The target was the sigma factor serine-protein kinase from Desulfovibrionales.

Target sequence: MTQNCVTLRIPATLDSLAGAQAFLRERSTALGVPELLLGRLELVLEELVVNIGSYAYPDDEGDMEVGCEVLREAPGAPAMLCIILRDWGVPFDPLGKETPDLDADIESRPVGGLGIYLIRELTDRCEYQRNGDANEFRAYLRMEDTQ

Starting sequence of the 74-residue minibinder: ERERERERERERKEEKEVEVIPTIKSLFKIQRRLIIARKKFKKKGDEEEVKKARVNEQLIMYLVILLWLGFKNQ

Computed backbone of the complex, before any changes:
């Protein structure tokens, strides 16, 4: 089971996206997350679900687990919303992709990597871990201004 | 007075973000339709349409990134 938050386990498909977004929006609201961040949360979640659906299960059969929590990483640190996704598919670390050159012309643009680039722009930090037979991805959004 | 100016700039940024997110969501709807179509073409073995869909998916992501960066940088 999850060690850090309340989660929802659902099929790893695009059909699950609306339910996952609704679940995380409701959970985040109950945790005091500002409405502004809920929009970013939905965008981040969409890209993560697309990634899992594209790469985790070559036969298109499998589950994912979505959750969120609010935490401070150290005393005095700003509160962070952490979005967590877990799947049990083949190992896949999206953070290992190179940053695309956005100024390159279309013919020389690298294939892939744009999704994780966007996730990094929408969030303050991302982490990936292979934990046993599960891929775990965490994205962090700052809830308060830092000094 | 400096604090008030910072607060006003923060509010302007938040308003712009609220305005750009629906456009990005609309682009994501288009991308979802492209992904669904690509999977259908893959099952049919139509590799040319699979390639076209993948290119269009990347173009959608590029536009989303440009919109987000444009908002972020003013």
């Amino acid at each position: 089971m999850t060690q850090n938050c309340v989660t929802l386990r659902i099929p790893a498909t695009l059909d699950s996206l609306a339910g996952a977004q609704a679940f995380l929006r409701e959970r985040s609201t109950a945790l005091g997350v500002p409405e502004l961040l809920l929009g970013r949360l939905e965008l981040v979640l969409e890209e993560l679900v697309v990634n899992i659906g594209s790469y985790a299960y070559p036969d298109d059969e499998g589950d994912m687990e979505v959750g969120c929590e609010v935490l401070r990483e150290a005393p005095g640190a700003p509160a962070m919303l952490c979005i967590i996704l877990r799947d049990w598919g083949v190992p896949f670390d999206p953070l290992g992709k190179e940053t695309p050159d956005l100024d390159a012309d279309i013919e020389s643009r690298p294939v892939g990597g744009l999704g994780i680039y966007l996730i990094r722009e929408l969030t303050d930090r991302c982490e990936y871990q292979r934990n046993g037979d599960a891929n775990e991805f965490r994205a962090y959004l700052r809830m308060e201004d830092t000094q | 007075e400096r604090e008030r100016e910072r607060e006003r700039e923060r509010e302007r940024k938040e308003e712009k973000e609220v305005e750009v997110i629906p456009t990005i969501k609309s682009l994501f709807k288009i991308q979802r339709r492209l992904i669904i179509a690509r999977k259908k073409f893959k099952k049919k073995g139509d590799e040319e349409e699979v390639k076209k869909a993948r290119v269009n998916e990347q173009l959608i992501m590029y536009l989303v990134i440009l919109l987000w960066l444009g908002f972020k940088n003013q």

All structures described here are computer models, and every binding outcome is a prediction drawn from them, not a measurement.

## Trial 1: V18I

Val18, in the binder's first helix, only grazed the target's Leu36. Against the starting design, which served as the reference, V18I was predicted to make little difference. Isoleucine grazed the same leucine, while the binder's Tyr62 lost contact with the target's Arg109. The extra carbon apparently found nothing to fill, and the mutation was not kept.

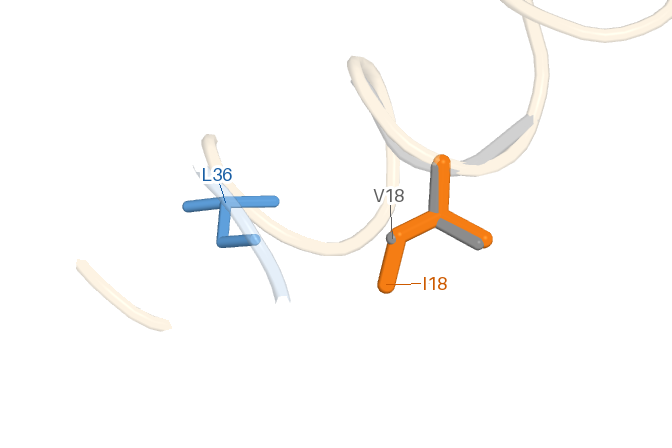
V18I beside the target's Leu36, with the old side chain in gray, the new one in orange and the target in blue. These views use one predicted model apiece and draw its polar contacts as dashes; only those that persist from model to model count as bonds in the text.

## Trial 2: E17K

The binder's Glu17 lay against the target's Leu36 and Arg40, forming a salt bridge with the arginine. Carrying E17K, the binder was predicted to bind less well than the reference. Lysine made no lasting contact, and the binder's Glu14 also came away from Leu36. Replacing an attractive charge pair with two positive side chains probably loosened this part of the first helix.

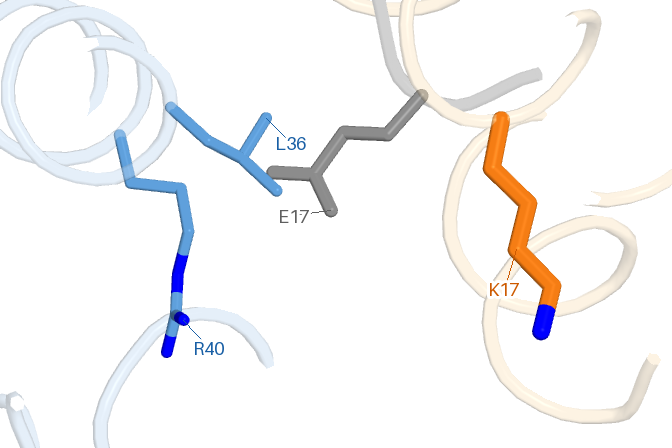
E17K with the target's Leu36 and Arg40.

## Trial 3: I24F+R32W+Y62R

In the first helix, Ile24 rested on the target's Leu43, and Arg32 touched its Leu17 and formed a salt bridge with its Glu46. Tyr62, in the second helix, met the target's Leu102, Arg109 and Leu114. Once I24F+R32W+Y62R was introduced, the modeled interaction weakened greatly.

Phe24 still met Leu43, but Trp32 turned toward the target's Thr13, Leu14, Val49 and Val50, while the binder's Ile35 lost its hold on Leu14 and Val50. Arg62 merely brushed Leu114. New hydrogen bonds from the binder's Lys39 to the target's backbone did not make up the difference. The lost salt bridge and disturbed packing were plausible causes, although no single mutation could be blamed.

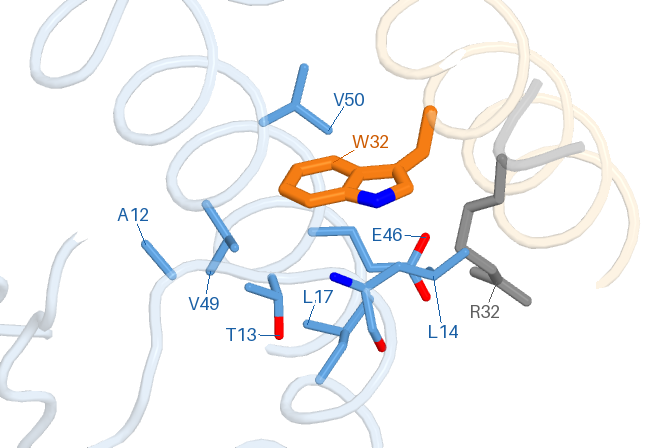
R32W among the target's Thr13, Leu14, Leu17, Glu46, Val49 and Val50.

## Trial 4: E17Y

This trial returned to the binder's Glu17, the charged partner of the target's Arg40. Checked computationally, E17Y looked like a step down in binding. Tyrosine preserved the contacts with the target's Leu36 and Arg40 and even formed a hydrogen bond to the arginine. Together with E17K, this suggested that the negative charge itself mattered, since a neutral hydrogen bond did not replace it. Glu17 stayed.

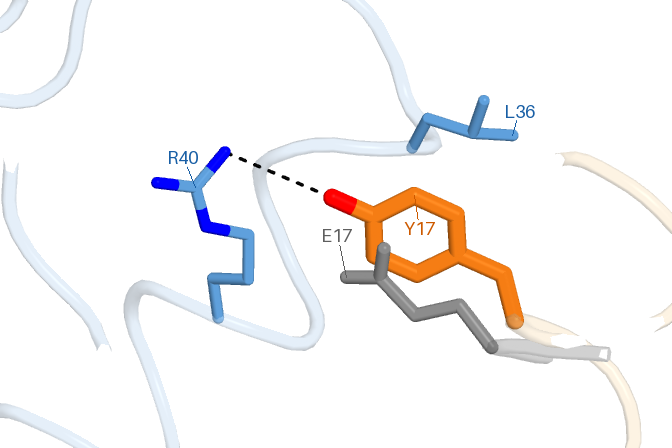
E17Y next to the target's Leu36 and Arg40.

## Trial 5: R32Y+I35W+Y62V

The binder's Arg32 paired with the target's Glu46 and touched Leu17, while Ile35 sat against the target's Leu14 and Val50. Tyr62 bridged the target's Leu114 and its loop residues Leu102 and Arg109. The binder bearing R32Y+I35W+Y62V fell far short of the reference in the prediction.

Tyr32 touched the target's Leu14 but offered no salt bridge. Trp35 exchanged hydrophobic packing for a hydrogen bond to the target's Ser54, and Val62 only skimmed Leu114. A salt bridge appeared between the binder's Lys51 and the target's Glu107, but Met61 and Trp68 in the second helix each lost an interaction. The damage may have come from several sites at once.

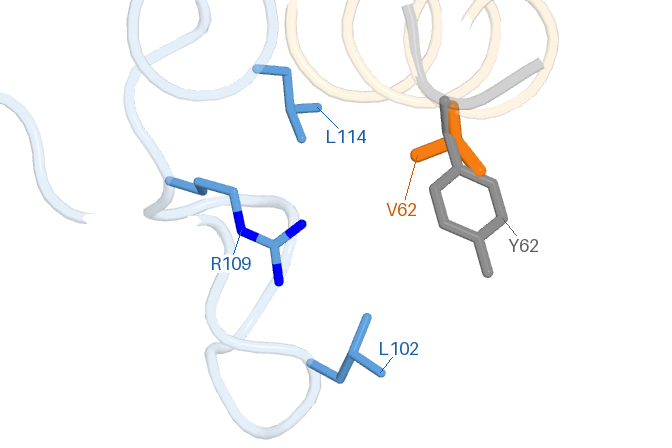
Y62V with the target's Leu102, Arg109 and Leu114.

## Trial 6: W68K

Trp68, in the binder's second helix, lay against the target's Arg40 and Leu122 and made a hydrogen bond to the backbone of its Glu121. W68K ranked far below the reference in predicted binding. The modeling gave no trustworthy arrangement, so no contacts could be assigned to the lysine. Tryptophan combines a broad nonpolar face with a hydrogen-bond donor, and a flexible, positive chain near Arg40 was probably a poor substitute for that anchor.

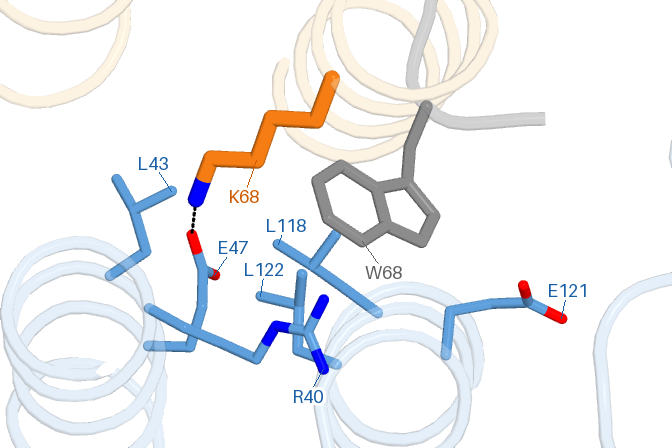
W68K with the target's Arg40, Leu43, Glu47, Leu118, Glu121 and Leu122.

## Trial 7: M61F+Y62E+K72Q

Along the second helix, Met61 contacted the target's Glu47, Leu114 and Leu118, Tyr62 met its Leu102, Arg109 and Leu114, and Lys72 formed a salt bridge with its Glu121. M61F+Y62E+K72Q was a probable impairment to binding.

Phe61 traded Leu118 for the target's Gly115, Glu62 kept only slight contact with Leu114, and Gln72 had no stable partner. The binder's Trp68 and Leu69 also lost their interactions with Glu121. The helix appeared to have lost grip at several points, leaving the individual contributions unresolved.

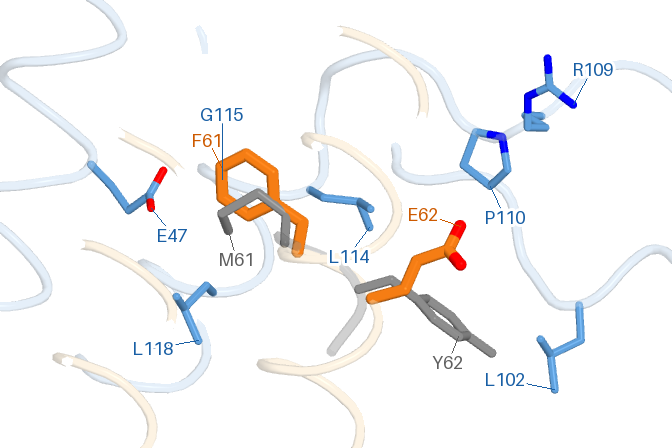
M61F and Y62E near the target's Glu47, Leu102, Arg109, Leu114, Gly115 and Leu118.

## Trial 8: N73A

Asn73, near the binder's C-terminus, had no persistent contact with the target. With N73A, the binder was essentially unchanged in predicted binding. Alanine made no contact either, as might be expected outside the interface, and the reference remained the starting design.

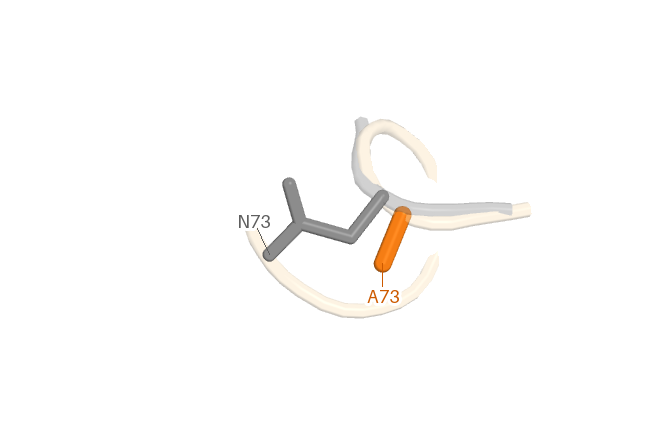
N73A, with no target residue near enough to be drawn.

## Trial 9: Q31K

Gln31, in the binder's first helix, lightly touched the target's Glu47. Once Q31K was introduced, the predicted interaction strengthened. Lysine formed a salt bridge with Glu47, beside the existing pair between the binder's Arg32 and the target's Glu46.

The gain came even though Arg32 left the target's Leu17, and the binder's Trp68 and Leu69 lost interactions with Glu121. Giving each of the adjacent glutamates a positive partner probably outweighed those losses. The Q31K design became the reference.

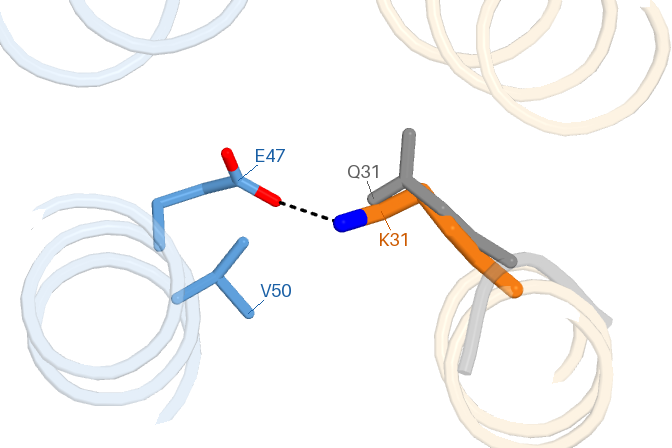
Q31K beside the target's Glu47 and Val50.

## Trial 10: I21V+A53V+Q58D

The binder's Ile21 rested against the target's Gly39, Ala53 had no regular partner, and Gln58 grazed the target's Val111 and Leu114. Evaluated in the model, I21V+A53V+Q58D looked about even with the reference.

Val21 touched the target's Gly39 and Leu43, Val53 stayed clear, and Asp58 settled against Leu114. The binder's Leu69 regained Glu121 while Tyr62 lost Arg109. These shifts were either unimportant or offsetting, and the set was not carried forward.

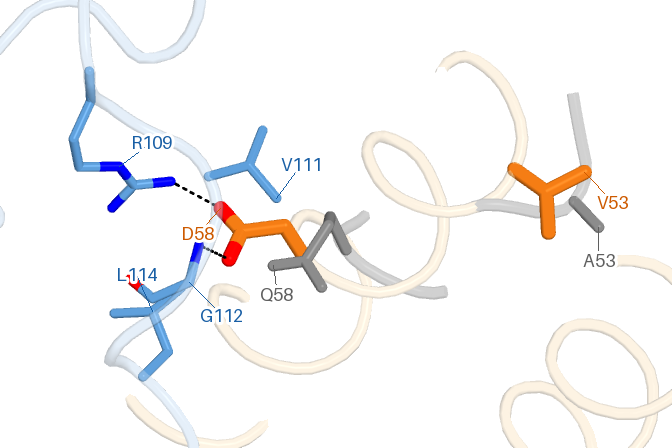
Q58D and A53V with the target's Arg109, Val111, Gly112 and Leu114.

## Trial 11: K31E

The binder's Lys31 held the salt bridge with the target's Glu47. The binder bearing K31E was predicted to underperform the reference. Glu31 placed a negative charge close to Glu47, and the return of the binder's Arg32 to the target's Leu17 did not compensate. Lysine had now ranked above both glutamine and glutamate here, which supported charge complementarity as the explanation.

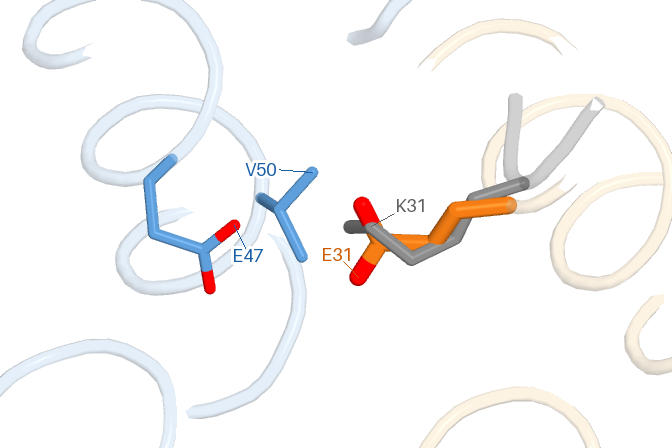
K31E with the target's Glu47 and Val50.

## Trial 12: Y62W

In the current reference, the binder's Tyr62 leaned on the target's Arg109. Y62W stood level with the reference in predicted binding. Tryptophan contacted the target's Leu102 and Leu114 instead, suggesting that either aromatic ring could find a useful surface here. Arginine, valine and glutamate had all made little contact, though each was tested only alongside other mutations. Tyrosine was retained.

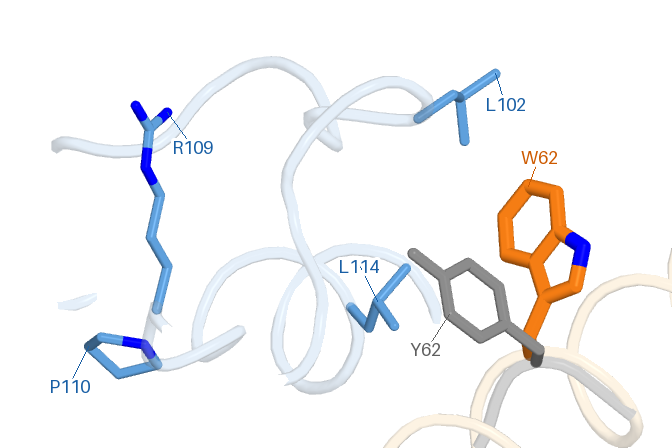
Y62W among the target's Leu102, Arg109, Pro110 and Leu114.

## Trial 13: E14L

Glu14, early in the binder's first helix, lay against the target's Leu36. E14L was probably neutral for binding. The new leucine met the same residue, while the binder's Glu17 lost its contact with it. A more hydrophobic side chain seemed to add little at this edge of the interface, and the reference stood.

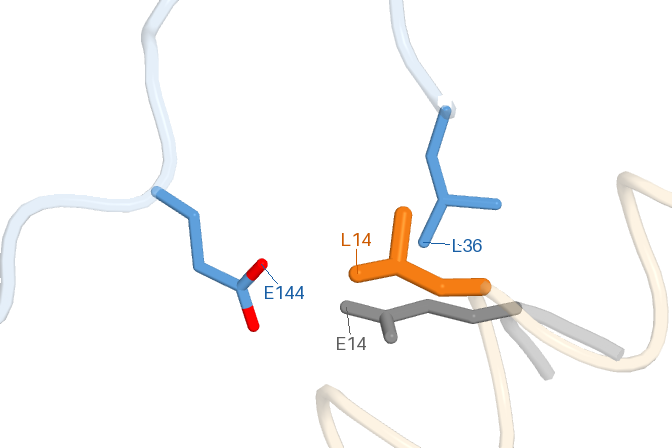
E14L with the target's Leu36 and Glu144.

## Trial 14: K72R

The binder's Lys72 formed a salt bridge with the target's Glu121 near the end of the second helix. Carrying K72R, the binder was expected to bind about as well as the reference. Arginine made the same bridge, so either positive group appeared to serve. Lysine stayed.

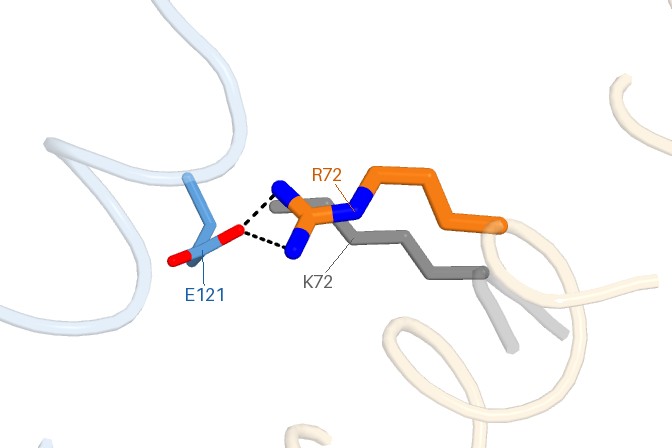
K72R beside the target's Glu121.

## Trial 15: Q58A

The binder's Gln58 made only glancing contact with the target's Val111 and Leu114. After Q58A was introduced, the modeled interaction remained much the same. Alanine skimmed those residues and Ile106, and the binder's Glu14 came near the target's like-charged Glu144. As with the earlier aspartate, the result suggested that the glutamine contributed little. The mutation was set aside.

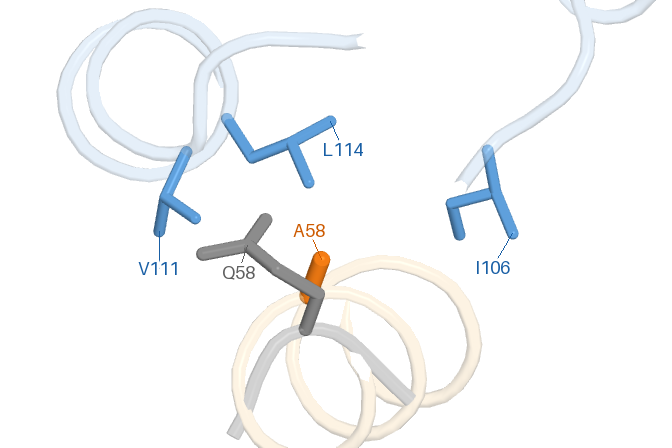
Q58A near the target's Ile106, Val111 and Leu114.

## Trial 16: I65A

Ile65, in the binder's second helix, nestled among the target's Leu102, Leu114, Tyr117 and Leu118. Checked computationally, I65A looked like neither a gain nor a loss.

Alanine kept Leu102 and Tyr117 but let go of Leu114 and Leu118. Meanwhile the binder's Trp68 picked up Leu118 and a hydrogen bond to Glu121, and Tyr62 reached the target's Ile106. These neighbors may have compensated for the smaller side chain, showing that a well-surrounded residue need not be indispensable. The reference kept Ile65.

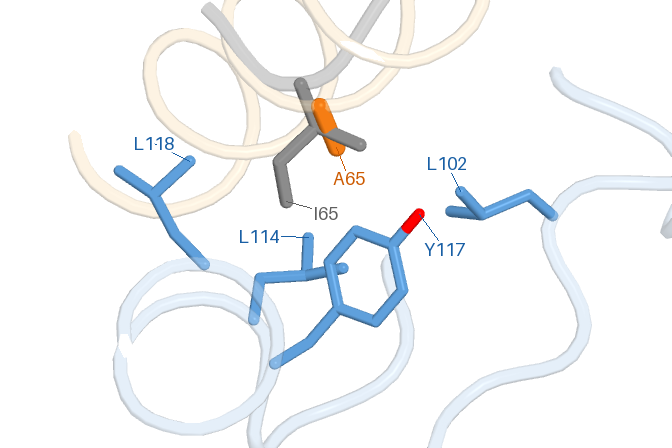
I65A among the target's Leu102, Leu114, Tyr117 and Leu118.

## Trial 17: I24V+F28M+R32F

In the first helix, Ile24 touched the target's Leu43, and Phe28 lay across its Leu43, Glu46, Glu47 and Leu118. Arg32 contacted the target's Leu14 and paired with Glu46. The binder bearing I24V+F28M+R32F did worse than the reference in the prediction.

Val24 and Met28 preserved their predecessors' contacts, and Phe32 spread over the target's Leu14, Leu17, Glu46 and Val50. The clearest loss was the salt bridge, which had also vanished with tryptophan and tyrosine at position 32. That pattern suggested that aromatic packing could not replace the charge, although Arg32 was never mutated alone.

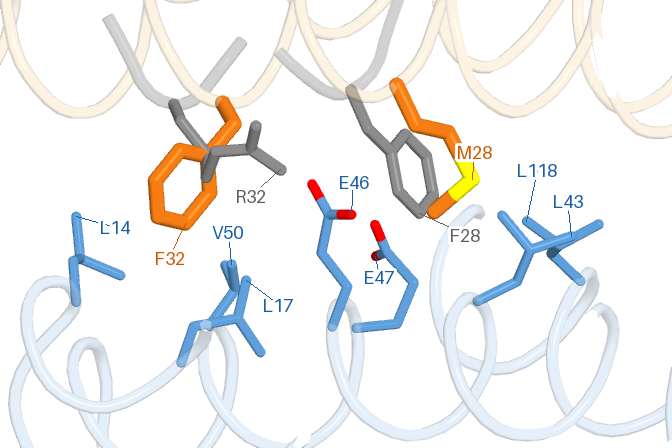
F28M and R32F with the target's Leu14, Leu17, Leu43, Glu46, Glu47, Val50 and Leu118.

## Trial 18: E14D+F28L+V64A

The binder's Glu14 touched the target's Leu36, Phe28 covered its Leu43, Glu46, Glu47 and Leu118, and Val64 also rested on Leu118. E14D+F28L+V64A outranked the reference in predicted binding.

Asp14 kept Leu36, Leu28 kept all its partners but Leu118, and Ala64 only brushed that leucine. Elsewhere, the binder's Ile21 and Lys25 gained contact with Leu43, and its Arg10 reached the target's Asp145. Lys25 also moved clear of the target's like-charged Arg25. Smaller side chains may have let the first helix seat more comfortably, but the credit could not be divided among them. This design became the reference.

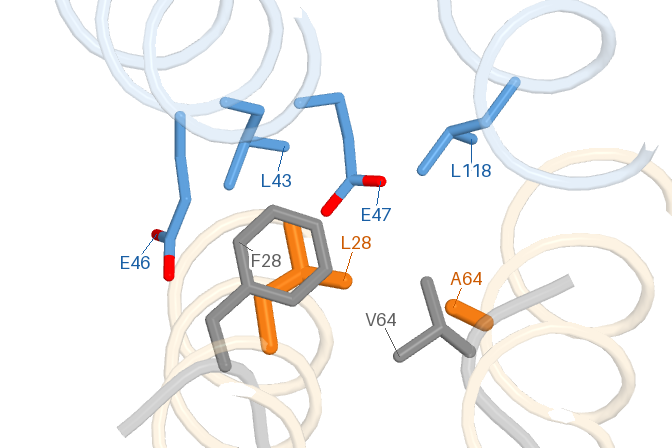
F28L and V64A with the target's Leu43, Glu46, Glu47 and Leu118.

## Trial 19: K39N+V55Q+L66K

The binder's Lys39 grazed the target's Gly53, while Val55 and Leu66, in the second helix, had no consistent partners. K39N+V55Q+L66K probably left binding about where it was.

Asn39 made no lasting contact, Gln55 skimmed the target's Glu107, and Lys66 brushed its Leu102 and Asp103. The binder's Ile65 gained contact with Leu102 as Tyr62 lost a hydrogen bond to that residue's backbone. Such peripheral exchanges seemed to count for little, and they were not kept.

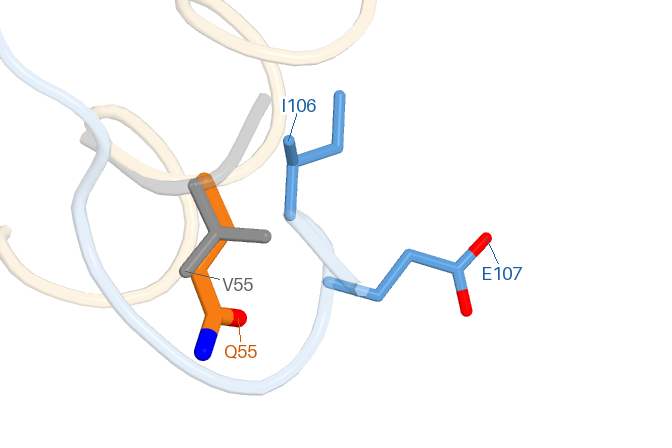
V55Q near the target's Ile106 and Glu107.

## What the predictions favored

The best design carried E14D+F28L+Q31K+V64A. It was predicted to bind better than the starting design, and its interface was modeled with confidence.

Final sequence: ERERERERERERKDEKEVEVIPTIKSLLKIKRRLIIARKKFKKKGDEEEVKKARVNEQLIMYLAILLWLGFKNQ

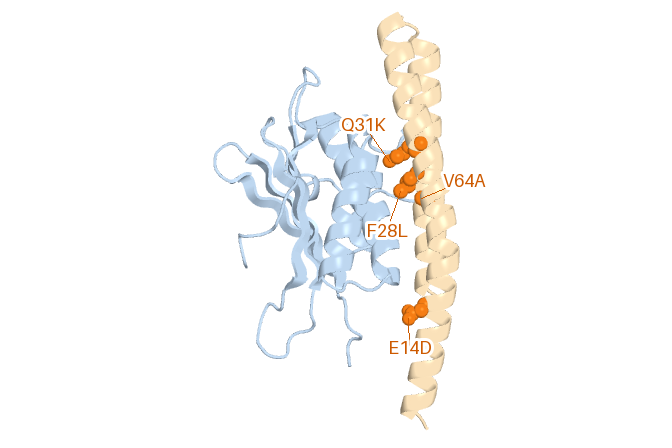
The final complex, with the target in pale blue, the binder in pale orange and the side chains that differ from the start as orange spheres.

The predictions favored matching the target's charges along the binder's first helix. The best-supported choices were a negative residue at position 17, facing Arg40, and a positive one at position 31, facing Glu47. Arg32 paired with the target's Glu46, with less direct evidence of its importance. The final model also joined the binder's Arg10 to Asp145 and Lys25 to Glu42, neither tested by mutation. On the second helix, either lysine or arginine at position 72 suited the target's Glu121.

Among the nonpolar contacts, the predictions most clearly favored keeping Trp68 against the target's Arg40, Glu121 and Leu122. An aromatic residue at position 62 suited the loop containing Leu102 and Arg109. The binder's Ile21, Ile24 and Leu28 covered the target's Leu43, Ile35 met Leu14 and Val50, and Met61 and Ile65 lay against Leu114 and Leu118. Extra bulk was not always useful: alanine was tolerated at position 65, and the best design had smaller residues at positions 28 and 64. Changes at positions 18, 58 and 73 mattered little.

The predictions disfavored placing like charges opposite the target's Arg40 or Glu47, and replacing Trp68 with lysine. They also disfavored trading a salt bridge for an aromatic ring, shown directly at position 17 and suggested by the combined mutations at position 32.